# Reading the interface of a minibinder and a DUF3013 protein

The starting design is an 85-residue minibinder that drapes a long N-terminal loop over its target, a DUF3013 family protein from Enterococcus. It also pairs a strand with one of the target's strands and rests a helix alongside.

Target sequence: MKTNMLTYLDEALTKKIPDYDVALDWDTKNHTIEIILRLFAENKEKLAIDDAAGVESEEEIIEFEDGILLFNPQKSKFAEDDYLAVLPYEGKKGMSKAMLDGLVDYLKDVLDKGQSDLLDFLTDESAAVFELTFDNDVLFALMNSYKTKDGDNYIPYPAY

Starting binder: QLQLRNRRPRDRLLRALGAKNILRLRIPRGANKEELLEILRQLLGSIDRFIFEDEDGNRVVVDRADASDEEIEEAFREFYDRPNQ

Modelled complex:
Amino acid sequence: MKTNMLTYLDEALTKKIPDYDVALDWDTKNHTIEIILRLFAENKEKLAIDDAAGVESEEEIIEFEDGILLFNPQKSKFAEDDYLAVLPYEGKKGMSKAMLDGLVDYLKDVLDKGQSDLLDFLTDESAAVFELTFDNDVLFALMNSYKTKDGDNYIPYPAY
Amino acid sequence: QLQLRNRRPRDRLLRALGAKNILRLRIPRGANKEELLEILRQLLGSIDRFIFEDEDGNRVVVDRADASDEEIEEAFREFYDRPNQ
């Protein structure tokens, strides 16, 4: 069976990001694959914390999620503000192996920083808002580094 | 005022602490059943929770801890073959 973007991401995320929980959301009608990043931290002090919709909670375990959307420019419809980042793929041809490898490497860095920032948010009163950060220039530098190693091989979008 | 800046509404099925790797597959009417099933078979070894969802928000959740590979595949077939999705 040929590898596709969904199975490639699943394998790469499992191997490279074993310390974090992730979800893959494949919307076959909208032609998108979302990588959902999930962070957890203990709320030892039972702080009252709002989500972005203003819903307050004092949960013992803080859960946070954000996502990277892989989309088809010809078919997908979405609001960019719903995502940490949005990245195009090239129809049935899919996405280059270098882009996928660079993305997974960068997401490990994003999660490592995010986990540290979430802990600081819960223990240090210097910040009132927690969010993940995503720097497109860092991502593209990593993607370019893999282009040298992996060449221009493409991983296709799943056929269905 | 402490705030988490999540960009979209939380989904409790994606928030479950007991499932490390989750796949949500959103299935429109007319998708190729056997091609989707073949892709699911490739993911059976690594996904802890499968969520099958249709356009109306109907959902089936299958946890790997509670189901064999064959039971997960059958859950997909039963969900796909439901009348009047």

The binder's Leu2 and Leu4 cover a hydrophobic patch around target Ile49 and Phe121, while arginines farther along the loop meet acidic side chains. The binder's strand follows target residues Val22 to Thr28, and its helix reaches target Leu6, Trp26 and Tyr160. Every structure and verdict on binding here comes from computation, not measurement.

## The N-terminal loop and the paired strand

What does L2V do, given that binder Leu2 lies against target Leu47, Ile49 and Phe121?

Predicted affinity decreases, so leucine stays. Valine keeps the backbone hydrogen bond to target Asp50 but no longer reaches Leu47, suggesting that it is too short to cover the patch.

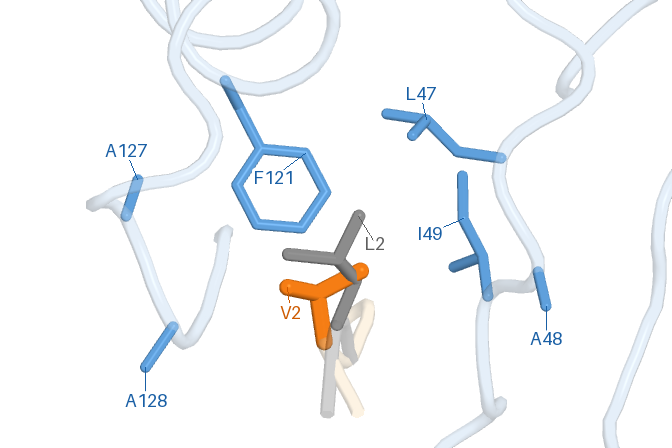
L2V near target Leu47, Ile49 and Phe121, with the old side chain gray, the new one orange and target residues blue. The close-ups each come from a single predicted structure, whose polar contacts are dashed; the text goes by what most predictions agree on, which may be fewer bonds.

Binder Arg26 forms salt bridges with target Asp25 and Asp27. What follows from R26A?

The modelled interaction is about as strong as before, and the substitution is not kept. Alanine gives up the salt bridges but retains backbone hydrogen bonds to target Trp26 and Thr28, so the main chain may matter most here.

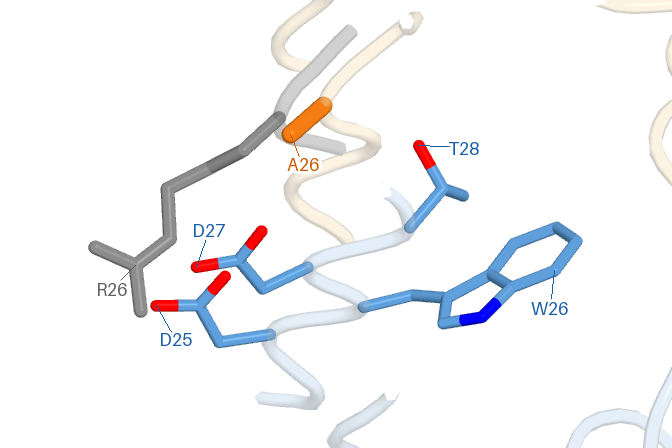
R26A beside target Asp25, Trp26, Asp27 and Thr28.

How does R7E fare, where binder Arg7 pairs with target Asp66 and touches Asp82, Tyr83 and Leu84?

This step is predicted to weaken binding and is dropped. Glutamate puts a negative charge close to target Asp66 and loses contact with Tyr83 and Leu84. Repulsion in place of a salt bridge is a likely cause.

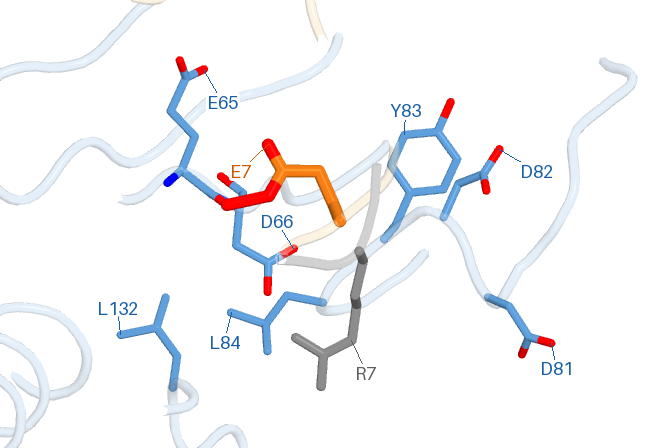
R7E among target Asp66, Asp82, Tyr83 and Leu84.

## The helix and the entrance to the strand

In the binder's helix, Leu43 rests on target Leu6, Thr7 and Asp10. What comes of L43M?

The modelled interaction gets stronger, and Met43 enters the working design, the best version so far. Methionine touches the same residues, so its contacts alone do not explain the gain. Its flexible chain may fit the target helix better, though contacts also shift elsewhere, including a new salt bridge from binder Arg8 to target Asp25.

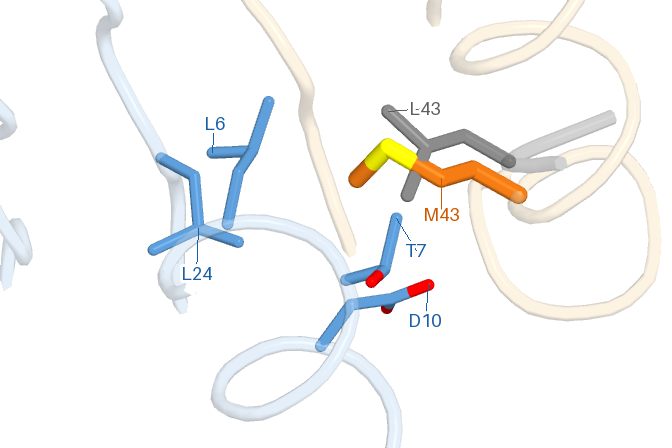
L43M beside target Leu6, Thr7 and Asp10.

What about N21R, where binder Asn21 only grazes target Thr14 and Val22?

Predicted affinity increases, and Arg21 is carried forward with Met43. Arginine hydrogen-bonds to the backbone of target Leu13, Ile17 and Tyr20. Its length probably lets it reach carbonyl oxygens where the target helix gives way to a loop.

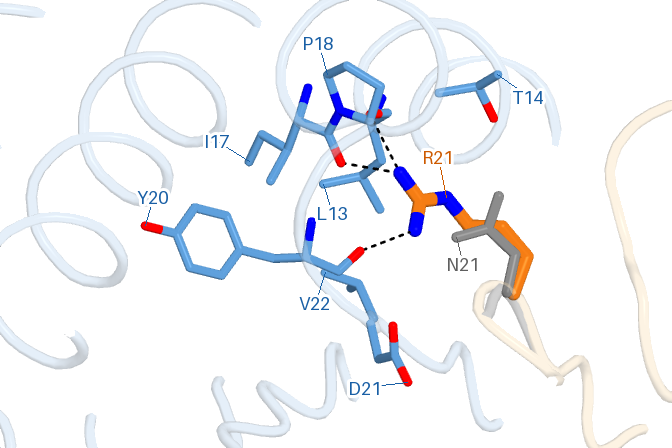
N21R near target Leu13, Thr14, Ile17 and Tyr20.

Next door, binder Lys20 forms a salt bridge with target Asp21 and hydrogen-bonds to the backbone of Asp19 and Val22. What happens with K20Y?

The modelled interaction gets much weaker, and lysine is retained. Tyrosine makes only glancing contact with target Asp21 and Val22, and binder Ala19 loses its hydrogen bond to target Arg38. A bulky, neutral ring seems unable to replace a flexible cation at this acidic loop.

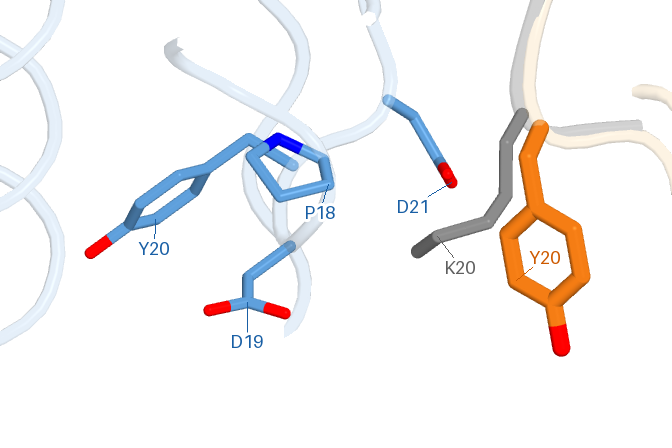
K20Y beside target Asp19, Tyr20 and Asp21.

## The strand and its surrounding loops

What is the effect of R15T, given binder Arg15's salt bridge with target Glu63?

Predicted affinity holds about level, and arginine stays. Threonine hydrogen-bonds to target Glu63 and touches Glu65, which may make up for the lost charge pair.

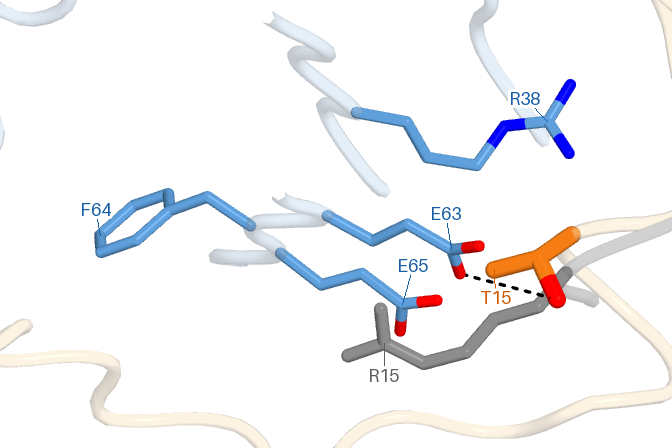
R15T near target Glu63 and Glu65.

Binder Glu55 pairs its charge with target Lys29. How does E55D compare?

There is little change in predicted binding, so Glu55 remains. The shorter aspartate scarcely reaches the lysine, which suggests that this salt bridge contributes little.

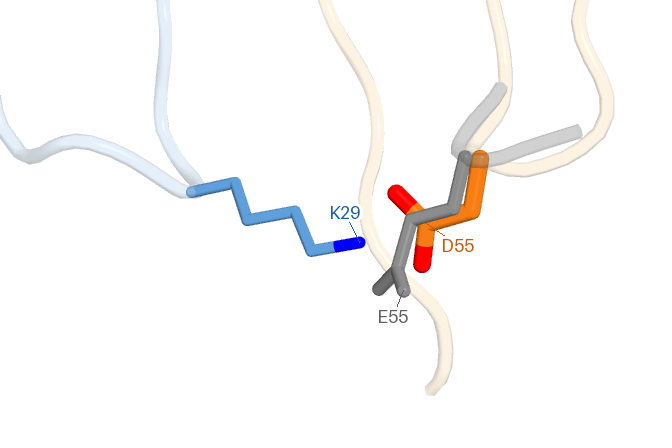
E55D opposite target Lys29.

What does P28E bring just past the strand, where binder Pro28 touches target Thr28 and Tyr160?

It is expected to enhance affinity and joins L43M/N21R in the working design. Glu28 keeps those neighbours, adds contact with target Lys29 and forms a hydrogen bond from its backbone to Thr28. Proline lacks a backbone NH and restricts the chain, so replacing it may be what helps. No salt bridge with Lys29 appears.

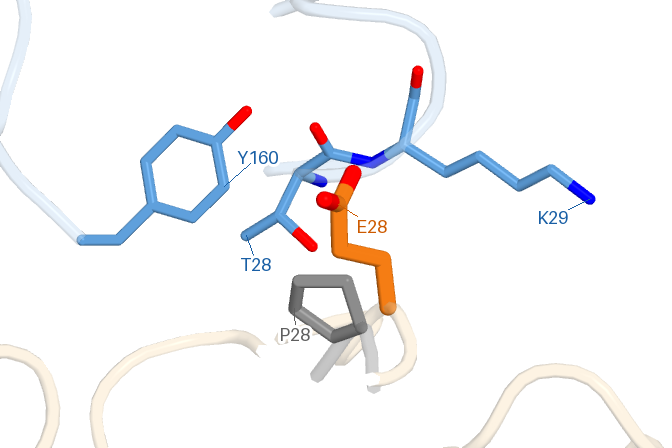
P28E beside target Thr28, Lys29 and Tyr160.

Within the strand, binder Ile22 leans on target Ala23 and pairs with the backbone of Leu24. Where does I22V lead?

Modelled binding is essentially unchanged, and isoleucine stays. Valine, also β-branched and well suited to strands, preserves these contacts, so the extra carbon appears dispensable.

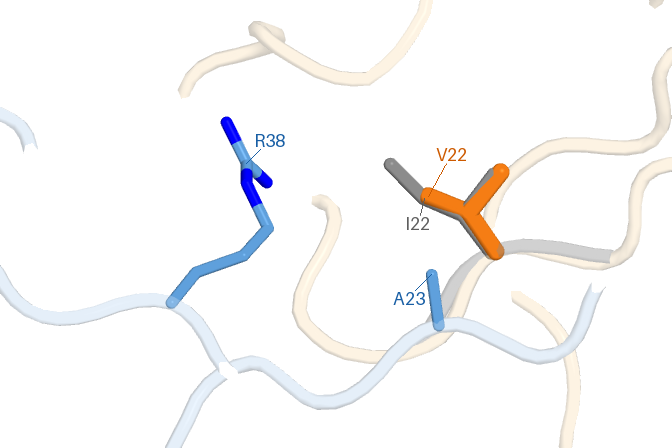
I22V near target Ala23 and Arg38.

## The N-terminal tip

In the working design, binder Leu2 contacts target Leu47, Ile49, Phe121 and Ala128. What does L2I do?

Predicted affinity is much the same, and the step is not adopted. Isoleucine loses target Ile49 and Ala128 but holds Leu47 and Phe121. Set against valine's result in the starting design, this hints that side-chain size or reaching Leu47 matters more than branching.

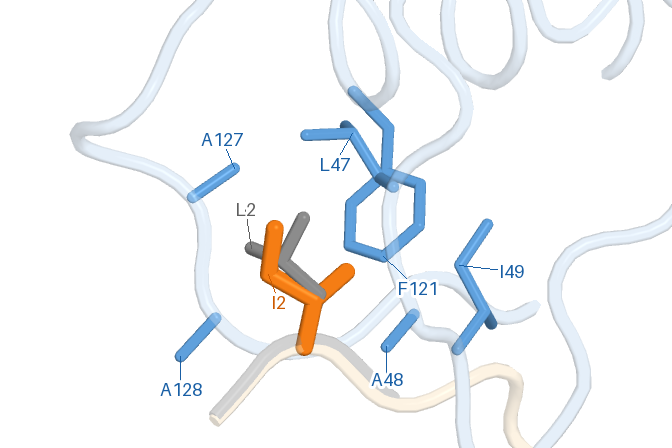
L2I among target Leu47, Ile49, Phe121 and Ala128.

And Q3L, where binder Gln3 touches target Asp50 and hydrogen-bonds to the backbone of Asp51?

The modelled interaction hardly shifts, leaving glutamine in place. Leucine trades that hydrogen bond for simple contact, while backbone pairing with target Ala128 and Phe130 persists and is probably this position's main contribution.

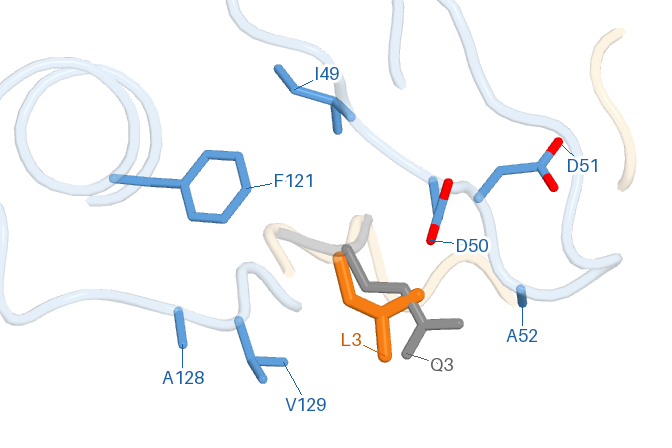
Q3L near target Asp50, Asp51 and Ala128.

## Across the helix, loop and strand

Binder Gln42, in the helix, sits against target Thr7. What results from Q42F?

No clear change in affinity is predicted, and the substitution is set aside. Phenylalanine touches target Met1 and Glu11 as well as Thr7, but this partly polar surface may offer an aromatic ring little reward.

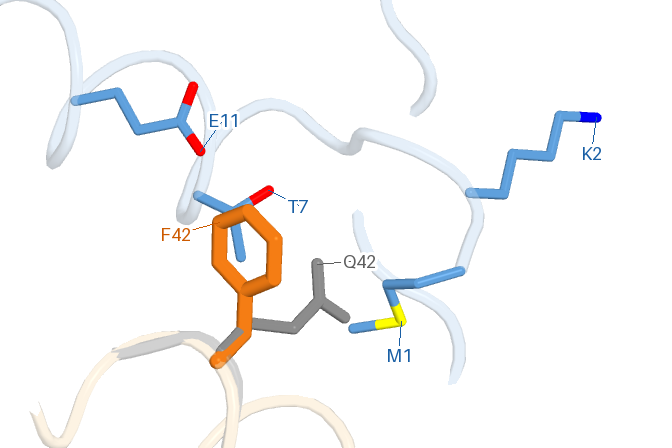
Q42F beside target Met1, Thr7 and Glu11.

How does L14V play out, when binder Leu14 touches target Ile36 and its backbone hydrogen-bonds to target Arg38?

Predicted binding stays about level, and leucine remains. Valine has no persistent contact with the target, so the original contacts seem to add little.

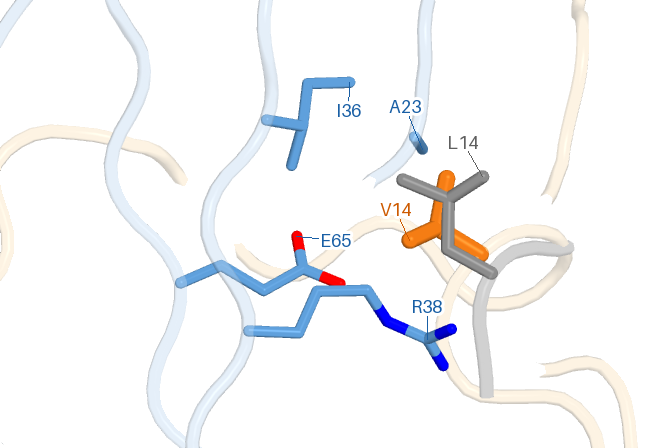
L14V near target Ile36 and Arg38.

Binder Arg26 now forms a salt bridge with target Asp25 and lies against Asp27. What does R26H change?

Expected affinity is similar, so the working design keeps arginine. Histidine hydrogen-bonds to target Asp25 and preserves the backbone pairing with Trp26 and Thr28. As with alanine, the main chain appears to do the work.

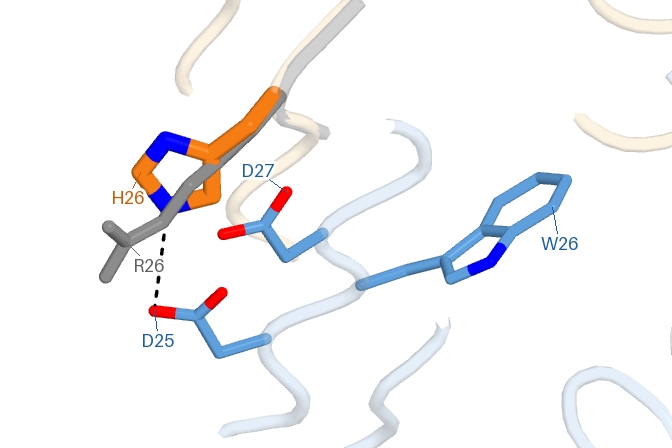
R26H beside target Asp25, Trp26 and Asp27.

What happens when Q42S shortens binder Gln42, which contacts target Thr7?

The modelled interaction is about equally strong, and glutamine stays. Serine only brushes Thr7. With both a small and a large replacement tolerated, this position looks peripheral.

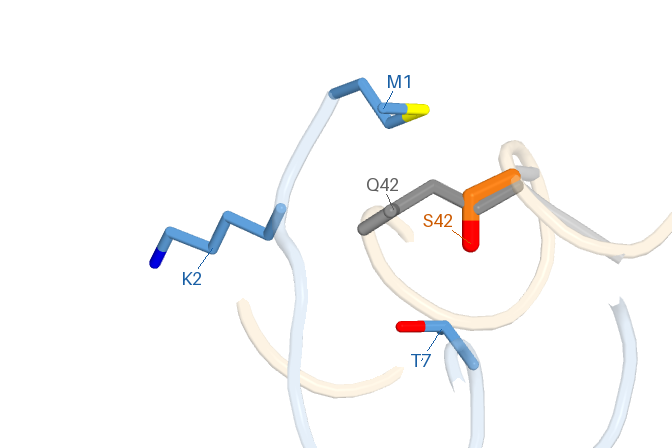
Q42S near target Met1, Lys2 and Thr7.

## The interface as a whole

The best design carries N21R/P28E/L43M. Its interface is modelled with confidence, and its predicted binding is much stronger than that of the starting design.

Final binder: QLQLRNRRPRDRLLRALGAKRILRLRIERGANKEELLEILRQMLGSIDRFIFEDEDGNRVVVDRADASDEEIEEAFREFYDRPNQ

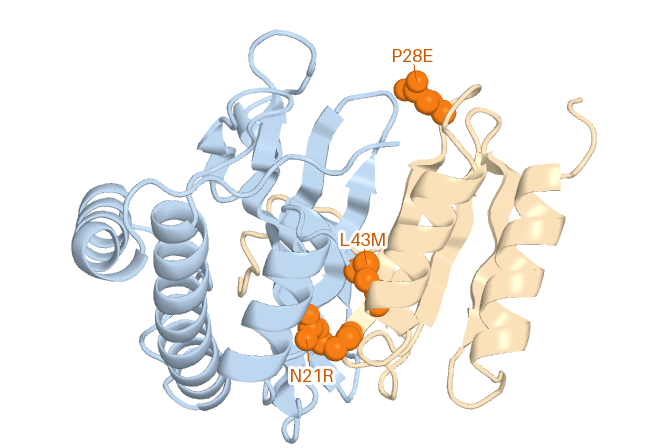
The final complex, with the target pale blue, the binder pale orange and the N21R/P28E/L43M side chains as orange spheres.

What does this target want from a binder?

The predictions favor an extended binder that pairs its backbone with target Asp50 and Phe130 and along Leu24 to Thr28. Among binder side chains, they favor leucine or isoleucine at position 2, methionine at 43, and positive charges at 7 and 20, facing target Asp66 and Asp21. They prefer glutamate to proline at 28, possibly for its backbone, and arginine to asparagine at 21, although Arg21's hydrogen bonds are not among the final model's contacts. Binder Leu4 and the hydrophobic residues around target Trp26 also line the interface, but no step tests them.

The predictions argue against valine at binder position 2, a negative charge at 7 and, above all, tyrosine at 20. Binder positions 3, 14, 15, 22, 26, 42 and 55 tolerate the substitutions tried, so even on this acidic target, only some salt bridges appear to matter for predicted affinity.